# Mutating a minibinder against ribosome maturation factor RimP

A cysteine sits where a helix meets an exposed strand edge on the target, ribosome maturation factor RimP. A 66-residue minibinder was modelled against this site.

Target sequence: MVDSQRNQIKFKVQEIAKEHEAELIELKVFLSGGKYIVRCLIDYLQGGITVNVCALINKRIVSCIEESNFLDRGYTVEVNSPGLDRPLTSYKDFLRTKGRLISLWLNEPFCEKEYLEGELMRVDEDSLILNSKDEVLKIDFAKIKLGKEKIKI

Starting binder: MPSFDDFDGRDFVIRMDDDLDALLEKLDEFDSSYYYEIRVTRTGDYVRVQFYDLELERWVRVILFF

Predicted structure:
Amino acid sequence: MVDSQRNQIKFKVQEIAKEHEAELIELKVFLSGGKYIVRCLIDYLQGGITVNVCALINKRIVSCIEESNFLDRGYTVEVNSPGLDRPLTSYKDFLRTKGRLISLWLNEPFCEKEYLEGELMRVDEDSLILNSKDEVLKIDFAKIKLGKEKIKI
Amino acid sequence: MPSFDDFDGRDFVIRMDDDLDALLEKLDEFDSSYYYEIRVTRTGDYVRVQFYDLELERWVRVILFF
């Protein structure tokens, strides 16, 4: 696949996602078994995309590829949402988990701790606000190694 | 790491006419429960929907033929 074809698919997928108030987080296009795999990772800006919306987006992507003849062989389209194991490292990653319980692993100790957990209260471009055990903490992204969403049981 | 290929849940195989609304109605049967790692794969004449259902604590896989 030439880069121009991938970029055209990316643009169309971004358009379709935006029409559903969602965003394209990641796109991979590769060959597997002589067919193209178009794998899209999609979610709402605030998270929580549903199965129905993923299925509708998937159908629209297929229609777009067929109308445009972007691909010259068989293909499969995957529309996926992020899983719990996906690391949170960017502003947008954290924004999707605002209001949820998260775990943070730090590059440097914060108050003698390298691990924090709490409710994600606010996300700014260079920092986040975490409510950890009734303490409101401001953590710069530069000090965060990675985050993960945590399910409260 | 767990993946959809490590599925140990229940398969639902539904044969459908080629109709988006029927597909969406069938997917609505899987409740408004919070889901993780949704995967919708479309190829040929079928759609496979996979997700982890937090209430059931297991993977769900639905295969719809058109």
């Amino acid at each position: 696949m030439v880069d121009s074809q991938r970029n055209q698919i990316k643009f169309k997928v971004q358009e379709i996602a935006k029409e559903h108030e969602a965003e394209l987080i990641e796109l991979k296009v590769f060959l597997s078994g002589g067919k193209y795999i178009v794998r899209c990772l999609i979610d709402y800006l605030q998270g929580g995309i549903t199965v129905n919306v993923c299925a509708l987006i998937n159908k629209r992507i297929v229609s777009c590829i067929e109308e445009s003849n972007f691909l010259d062989r068989g293909y499969t389209v995957e529309v996926n949402s992020p899983g719990l194991d996906r690391p949170l490292t960017s502003y947008k990653d954290f924004l999707r988990t605002k209001g949820r319980l998260i775990s943070l692993w730090l590059n440097e100790p914060f108050c003698e701790k390298e691990y924090l957990e709490g409710e994600l209260m606010r996300v700014d471009e260079d920092s986040l606000i975490l409510n950890s055990k009734d303490e409101v903490l401001k953590i710069d992204f530069a000090k965060i190694k990675l985050g993960k969403e945590k399910i409260k049981i | 790491m767990p993946s959809f290929d490590d599925f140990d849940g229940r398969d639902f195989v539904i044969r459908m006419d080629d109709d988006l609304d029927a597909l969406l109605e069938k997917l609505d049967e899987f409740d408004s429960s919070y889901y993780y790692e949704i995967r919708v794969t479309r190829t040929g004449d079928y759609v496979r929907v996979q997700f982890y259902d937090l209430e059931l604590e297991r993977w769900v896989r639905v295969i719809l033929f058109f």

The binder's first helix lay against the target helix carrying V51, C54 and A55, while binder residues 38, 40 and 42 paired backbone to backbone with target S81, V79 and V77. All structures and outcomes here were computed, and none was measured experimentally.

Each mutant was made from the best design so far, the baseline, and compared with it. Residues belong to the binder unless assigned to the target.

## E37I+T41I

E37I+T41I came out behind the starting design in the prediction and was dropped. Loop residue E37 had rested against target G83, and strand residue T41 against target E78. The mutant could not be placed reliably, so its contacts offered no explanation.

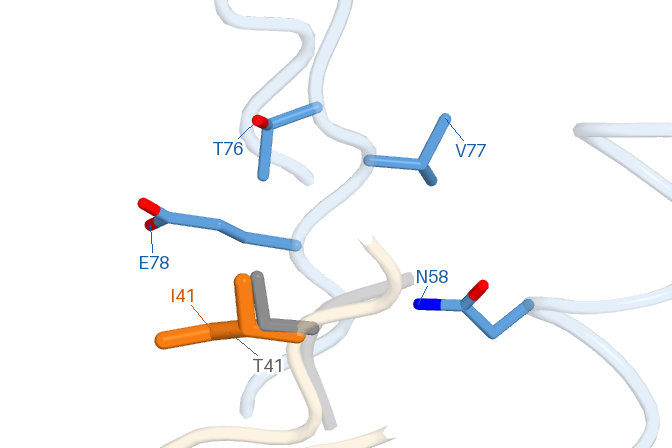
T41I near target T76, V77 and E78, with the old side chain gray, the new one orange and target residues blue. These views use one predicted model apiece and draw its polar contacts as dashes; a bond that most other predictions lack is treated as absent in the text.

## Y36R

Y36R was predicted to bind much more tightly and became the baseline. The loop tyrosine had touched target L84 and hydrogen-bonded to target E149. Arginine kept both neighbors and formed a salt bridge with the glutamate. That charge pairing probably outweighed any repulsion from target R100, which it also touched.

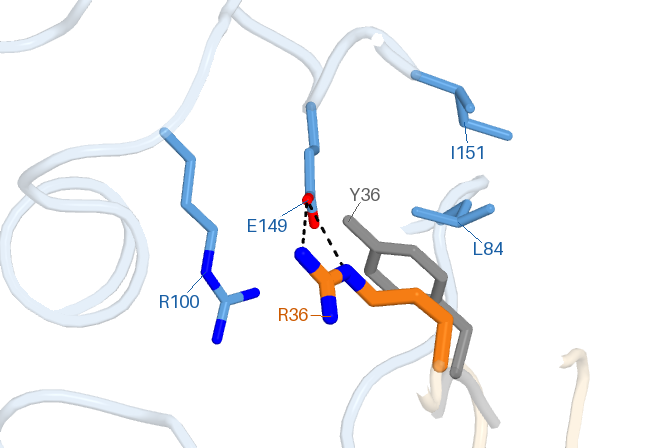
Y36R with target L84, R100, E149 and I151.

## L20F+R39S

The modelled interaction got stronger with L20F+R39S, and both mutations were kept. In the first helix, the larger phenylalanine reached target A55 as well as K59. In the second strand, serine replaced packing against target N80 with a hydrogen bond. D21 also gained a salt bridge to target K59. This comparison alone could not divide the credit.

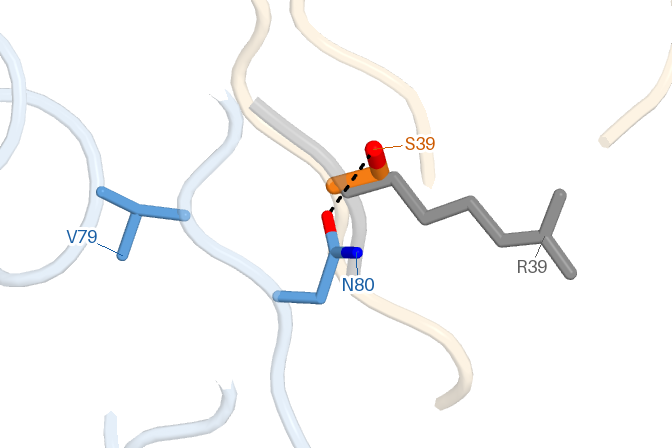
R39S beside target V79 and N80.

## R36Y+V49I

R36Y+V49I was computed to be highly unfavorable and was discarded. Tyrosine reduced the salt bridge with target E149 to a hydrogen bond, while I49, in the third strand, only grazed target V51 and A55. Given the earlier result for Y36R alone, losing arginine was the likelier cause.

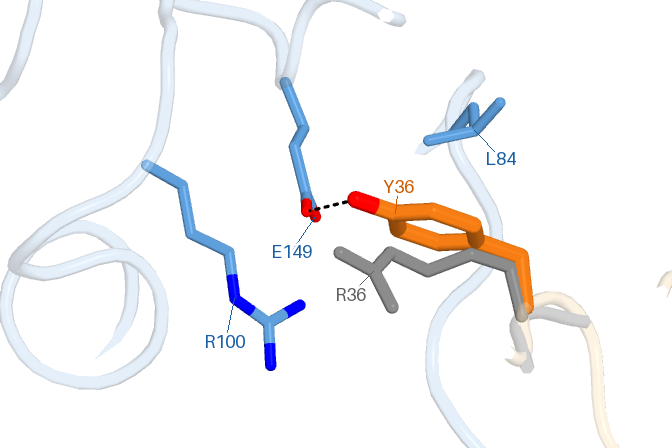
R36Y with target L84, R100 and E149.

## D21Q+E37Y

D21Q+E37Y was predicted to impair binding, so the baseline stood. Neutral Q21 gave up the salt bridge to target K59. Y37 reached target I151 and hydrogen-bonded to target E149, but R36 lost its own bridge to that glutamate. The new contacts apparently did not repay the lost charge pairs.

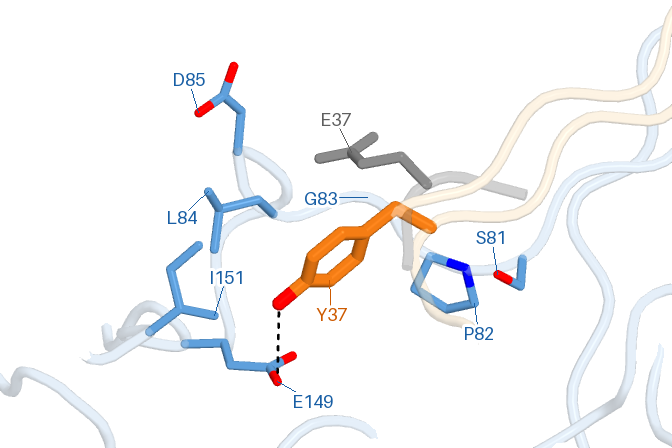
E37Y among target G83, L84, E149 and I151.

## R10D+I38V

R10D+I38V came out ahead in the prediction and was carried forward. Loop position 10 had no stable contact with the target before or after its charge reversal. At loop position 38, the shorter valine lost target T50 but retained target V51, C54 and the backbone bonds to S81. These contacts did not explain the gain.

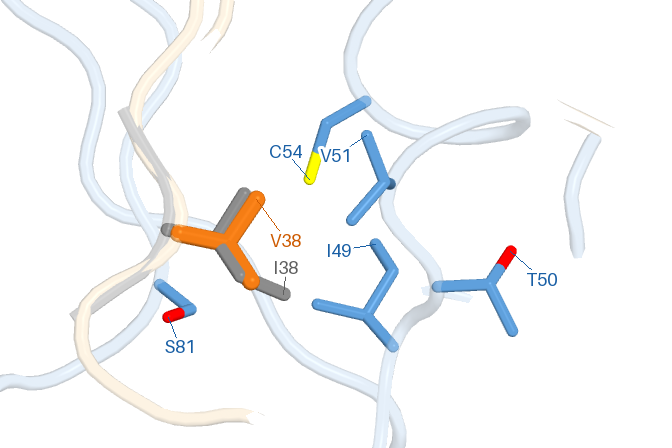
I38V with target T50, V51, C54 and S81.

## D28S+V40K

Predicted binding was far weaker with D28S+V40K, which was rejected. No dependable bound arrangement emerged. Previously, helix residue D28 had hydrogen-bonded to target N52, and strand residue V40 had nestled against target C54, A55 and N58. A long, charged lysine plausibly fitted this snug spot poorly, although D28S may have contributed.

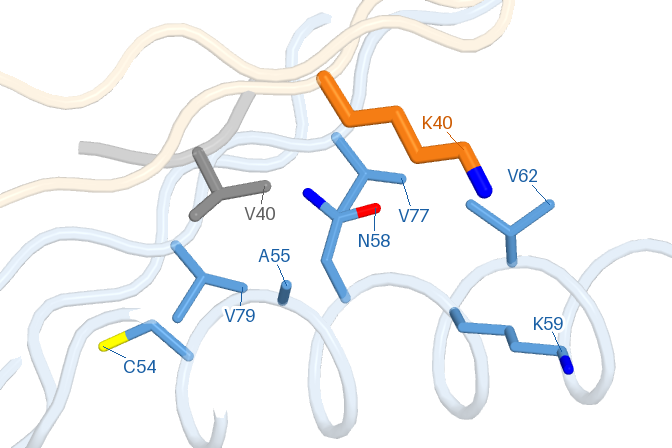
V40K laid onto the earlier design's pose, near target C54, A55, N58 and V79.

## R42S

R42S left predicted binding about the same and was not adopted. Serine traded packing against target V62 for a hydrogen bond to target N58. The backbone bond to target V77 survived, suggesting that strand pairing mattered more here than the arginine side chain.

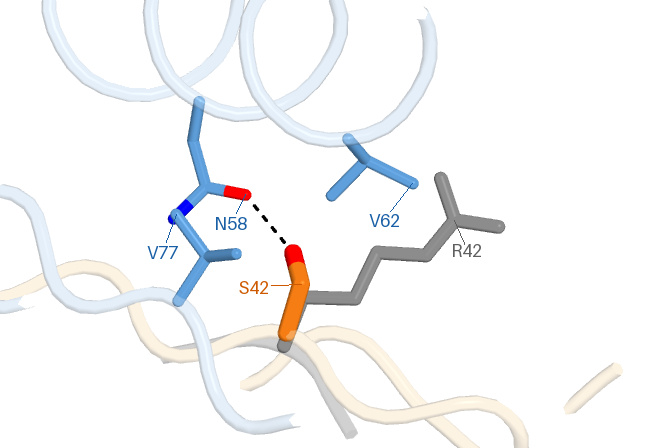
R42S with target N58, V62 and V77.

## F20L

F20L fell far behind in the prediction, so phenylalanine stayed. Leucine still touched target K59 but no longer reached target A55, and L24 and L27 lost contacts with target N52. This reversion isolated the value of F20, whose ring probably helped seat the whole helix.

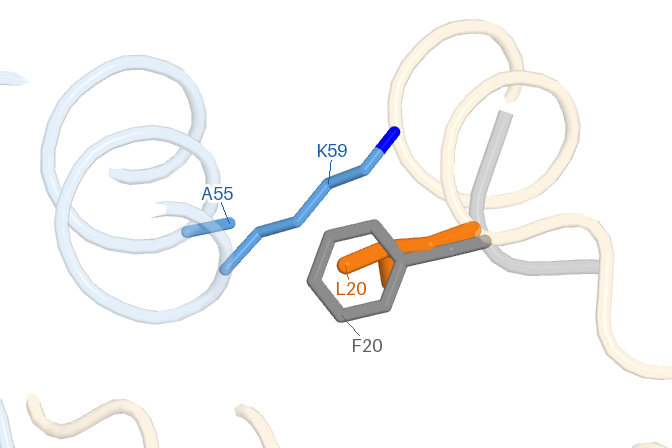
F20L beside target A55 and K59.

## R42Y+V49W

With R42Y+V49W the modelled interaction got much weaker, and neither mutation was kept. Y42 added contact with target Y75, and W49 pressed against target V51 and A55. Meanwhile L24 lost target A55, and both L24 and L27 lost contacts with target N52. The bulky tryptophan may have crowded the binder helix aside, but it was not tested alone.

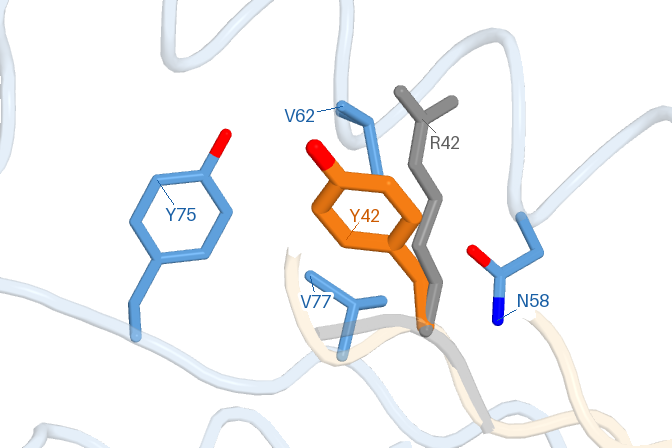
R42Y with target V62, Y75 and V77.

## T43I

T43I was computed to be roughly neutral, leaving the baseline unchanged. Lacking a hydroxyl, isoleucine lost this strand position's hydrogen bond to target T76 and merely brushed that residue. The bond therefore seemed dispensable.

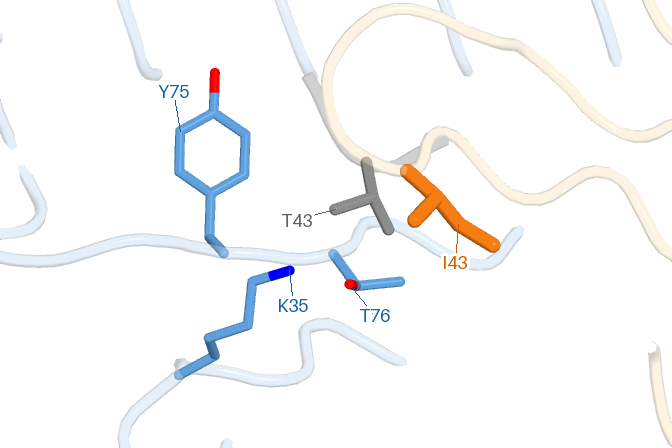
T43I near target K35, Y75 and T76.

## D31K

D31K came out about level in the prediction and was set aside. The loop aspartate had skimmed target T50, and lysine made similarly faint contact with target T50 and N52. Such a peripheral position apparently had little preference for either charge.

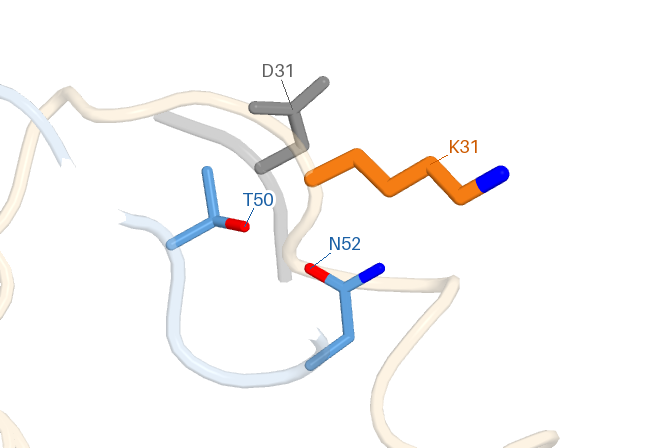
D31K near target T50 and N52.

## V38I

V38I was predicted to improve binding and gave the new baseline. The restored methyl group recovered contact with target T50, presumably filling the space beside target V51 and C54 more fully. The earlier gain from R10D+I38V thus traced to R10D, for reasons the contacts did not reveal.

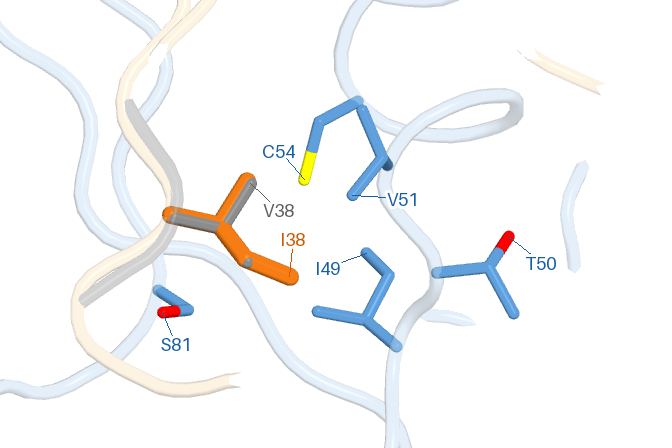
V38I with target T50, V51, C54 and S81.

## G44S

G44S was computed to be unfavorable, and glycine was retained. This loop position lost its glancing contact with target Y75, and T43 lost its hydrogen bond to target T76. Since T43I had shed that bond harmlessly, a likelier explanation was that the loop benefited from glycine's backbone freedom.

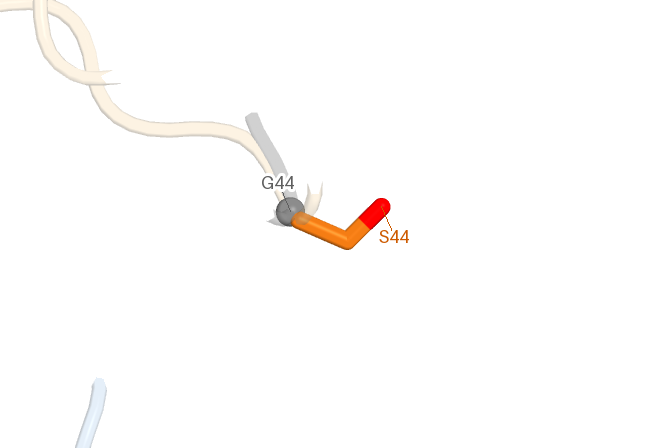
G44S in close-up.

## L24A+I38L

The L24A+I38L mutant was predicted to bind far more weakly and was discarded. Alanine lost the leucine's packing against target A55 and L56, and F20 also slipped off target A55. L38 kept its backbone bonds but exchanged target C54 for target I49 and S81 as packing partners. Both the smaller helix side chain and the altered branching could have loosened the hydrophobic fit.

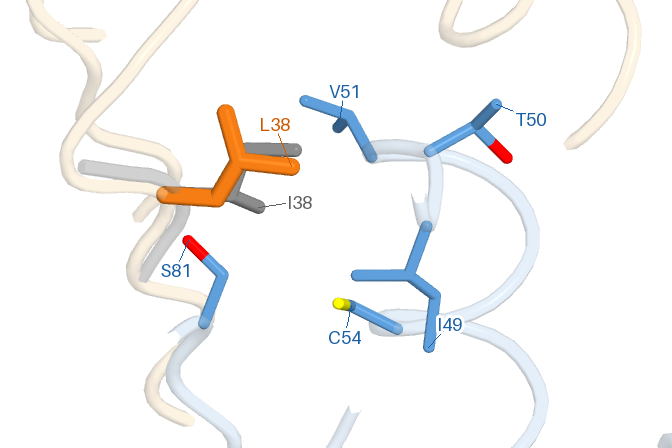
I38L with target I49, T50, V51, C54 and S81.

## F66L

F66L weakened the modelled interaction and was not retained. Neither side chain at the binder's C-terminus touched the target consistently, so the contacts left this result unexplained.

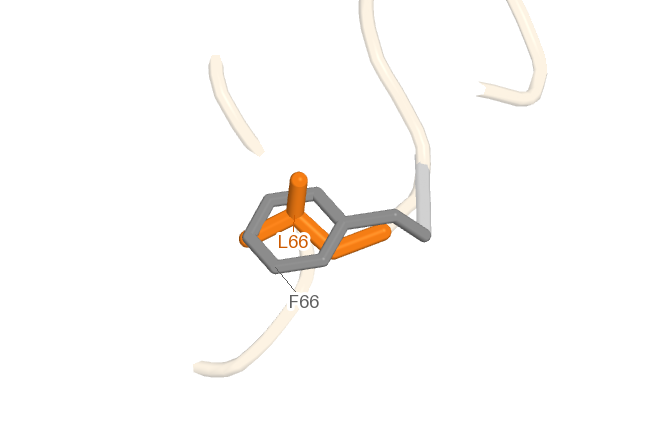
F66L in close-up.

## S32P+F66L

S32P+F66L made no clear difference to predicted binding, and the baseline held. Loop residue P32 settled against target T50, where serine had made no lasting contact, while L66 remained uninvolved. Because F66L alone had come out behind, proline may have offset its cost through added packing or a stiffer loop.

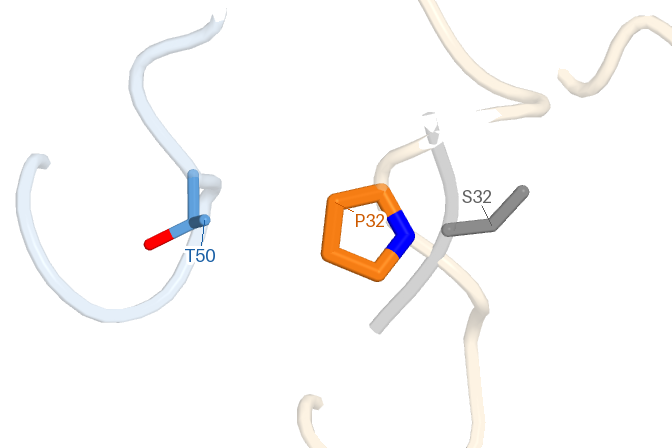
S32P beside target T50.

## The design with R10D+L20F+Y36R+R39S

The best design overall carried R10D+L20F+Y36R+R39S. It came out far ahead of the start in the prediction, with a confidently modelled interface.

Final binder: MPSFDDFDGDDFVIRMDDDFDALLEKLDEFDSSYYREISVTRTGDYVRVQFYDLELERWVRVILFF

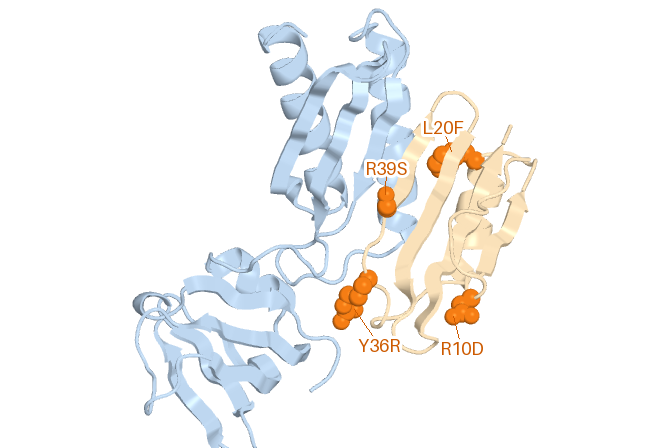
The final complex, with the target pale blue, the binder pale orange and side chains that differ from the start as orange spheres.

## What RimP wants from a binder

The predictions favored hydrophobic cover for the target helix, with phenylalanine at 20 over target A55 and K59 and isoleucine at 38 against target T50, V51 and C54. L24, L27, V40 and F51 completed that surface, although none was tested alone. Alongside it, the backbone of residues 38, 40 and 42 paired with target S81, V79 and V77.

They also favored arginine at 36, bridging to target E149. D21, D28 and S39 supplied polar contacts whose separate worth remained unknown. Aspartate at 10, glycine at 44 and phenylalanine at 66 were preferred despite little or no target contact, whereas positions 31, 42 and 43 tolerated the single mutations tried.

The predictions argued against shrinking F20 or giving up the R36 salt bridge. Less certainly, because the mutations came in pairs, they also argued against trimming L24, leucine at 38, a charge at 40 and bulky aromatics at 42 and 49.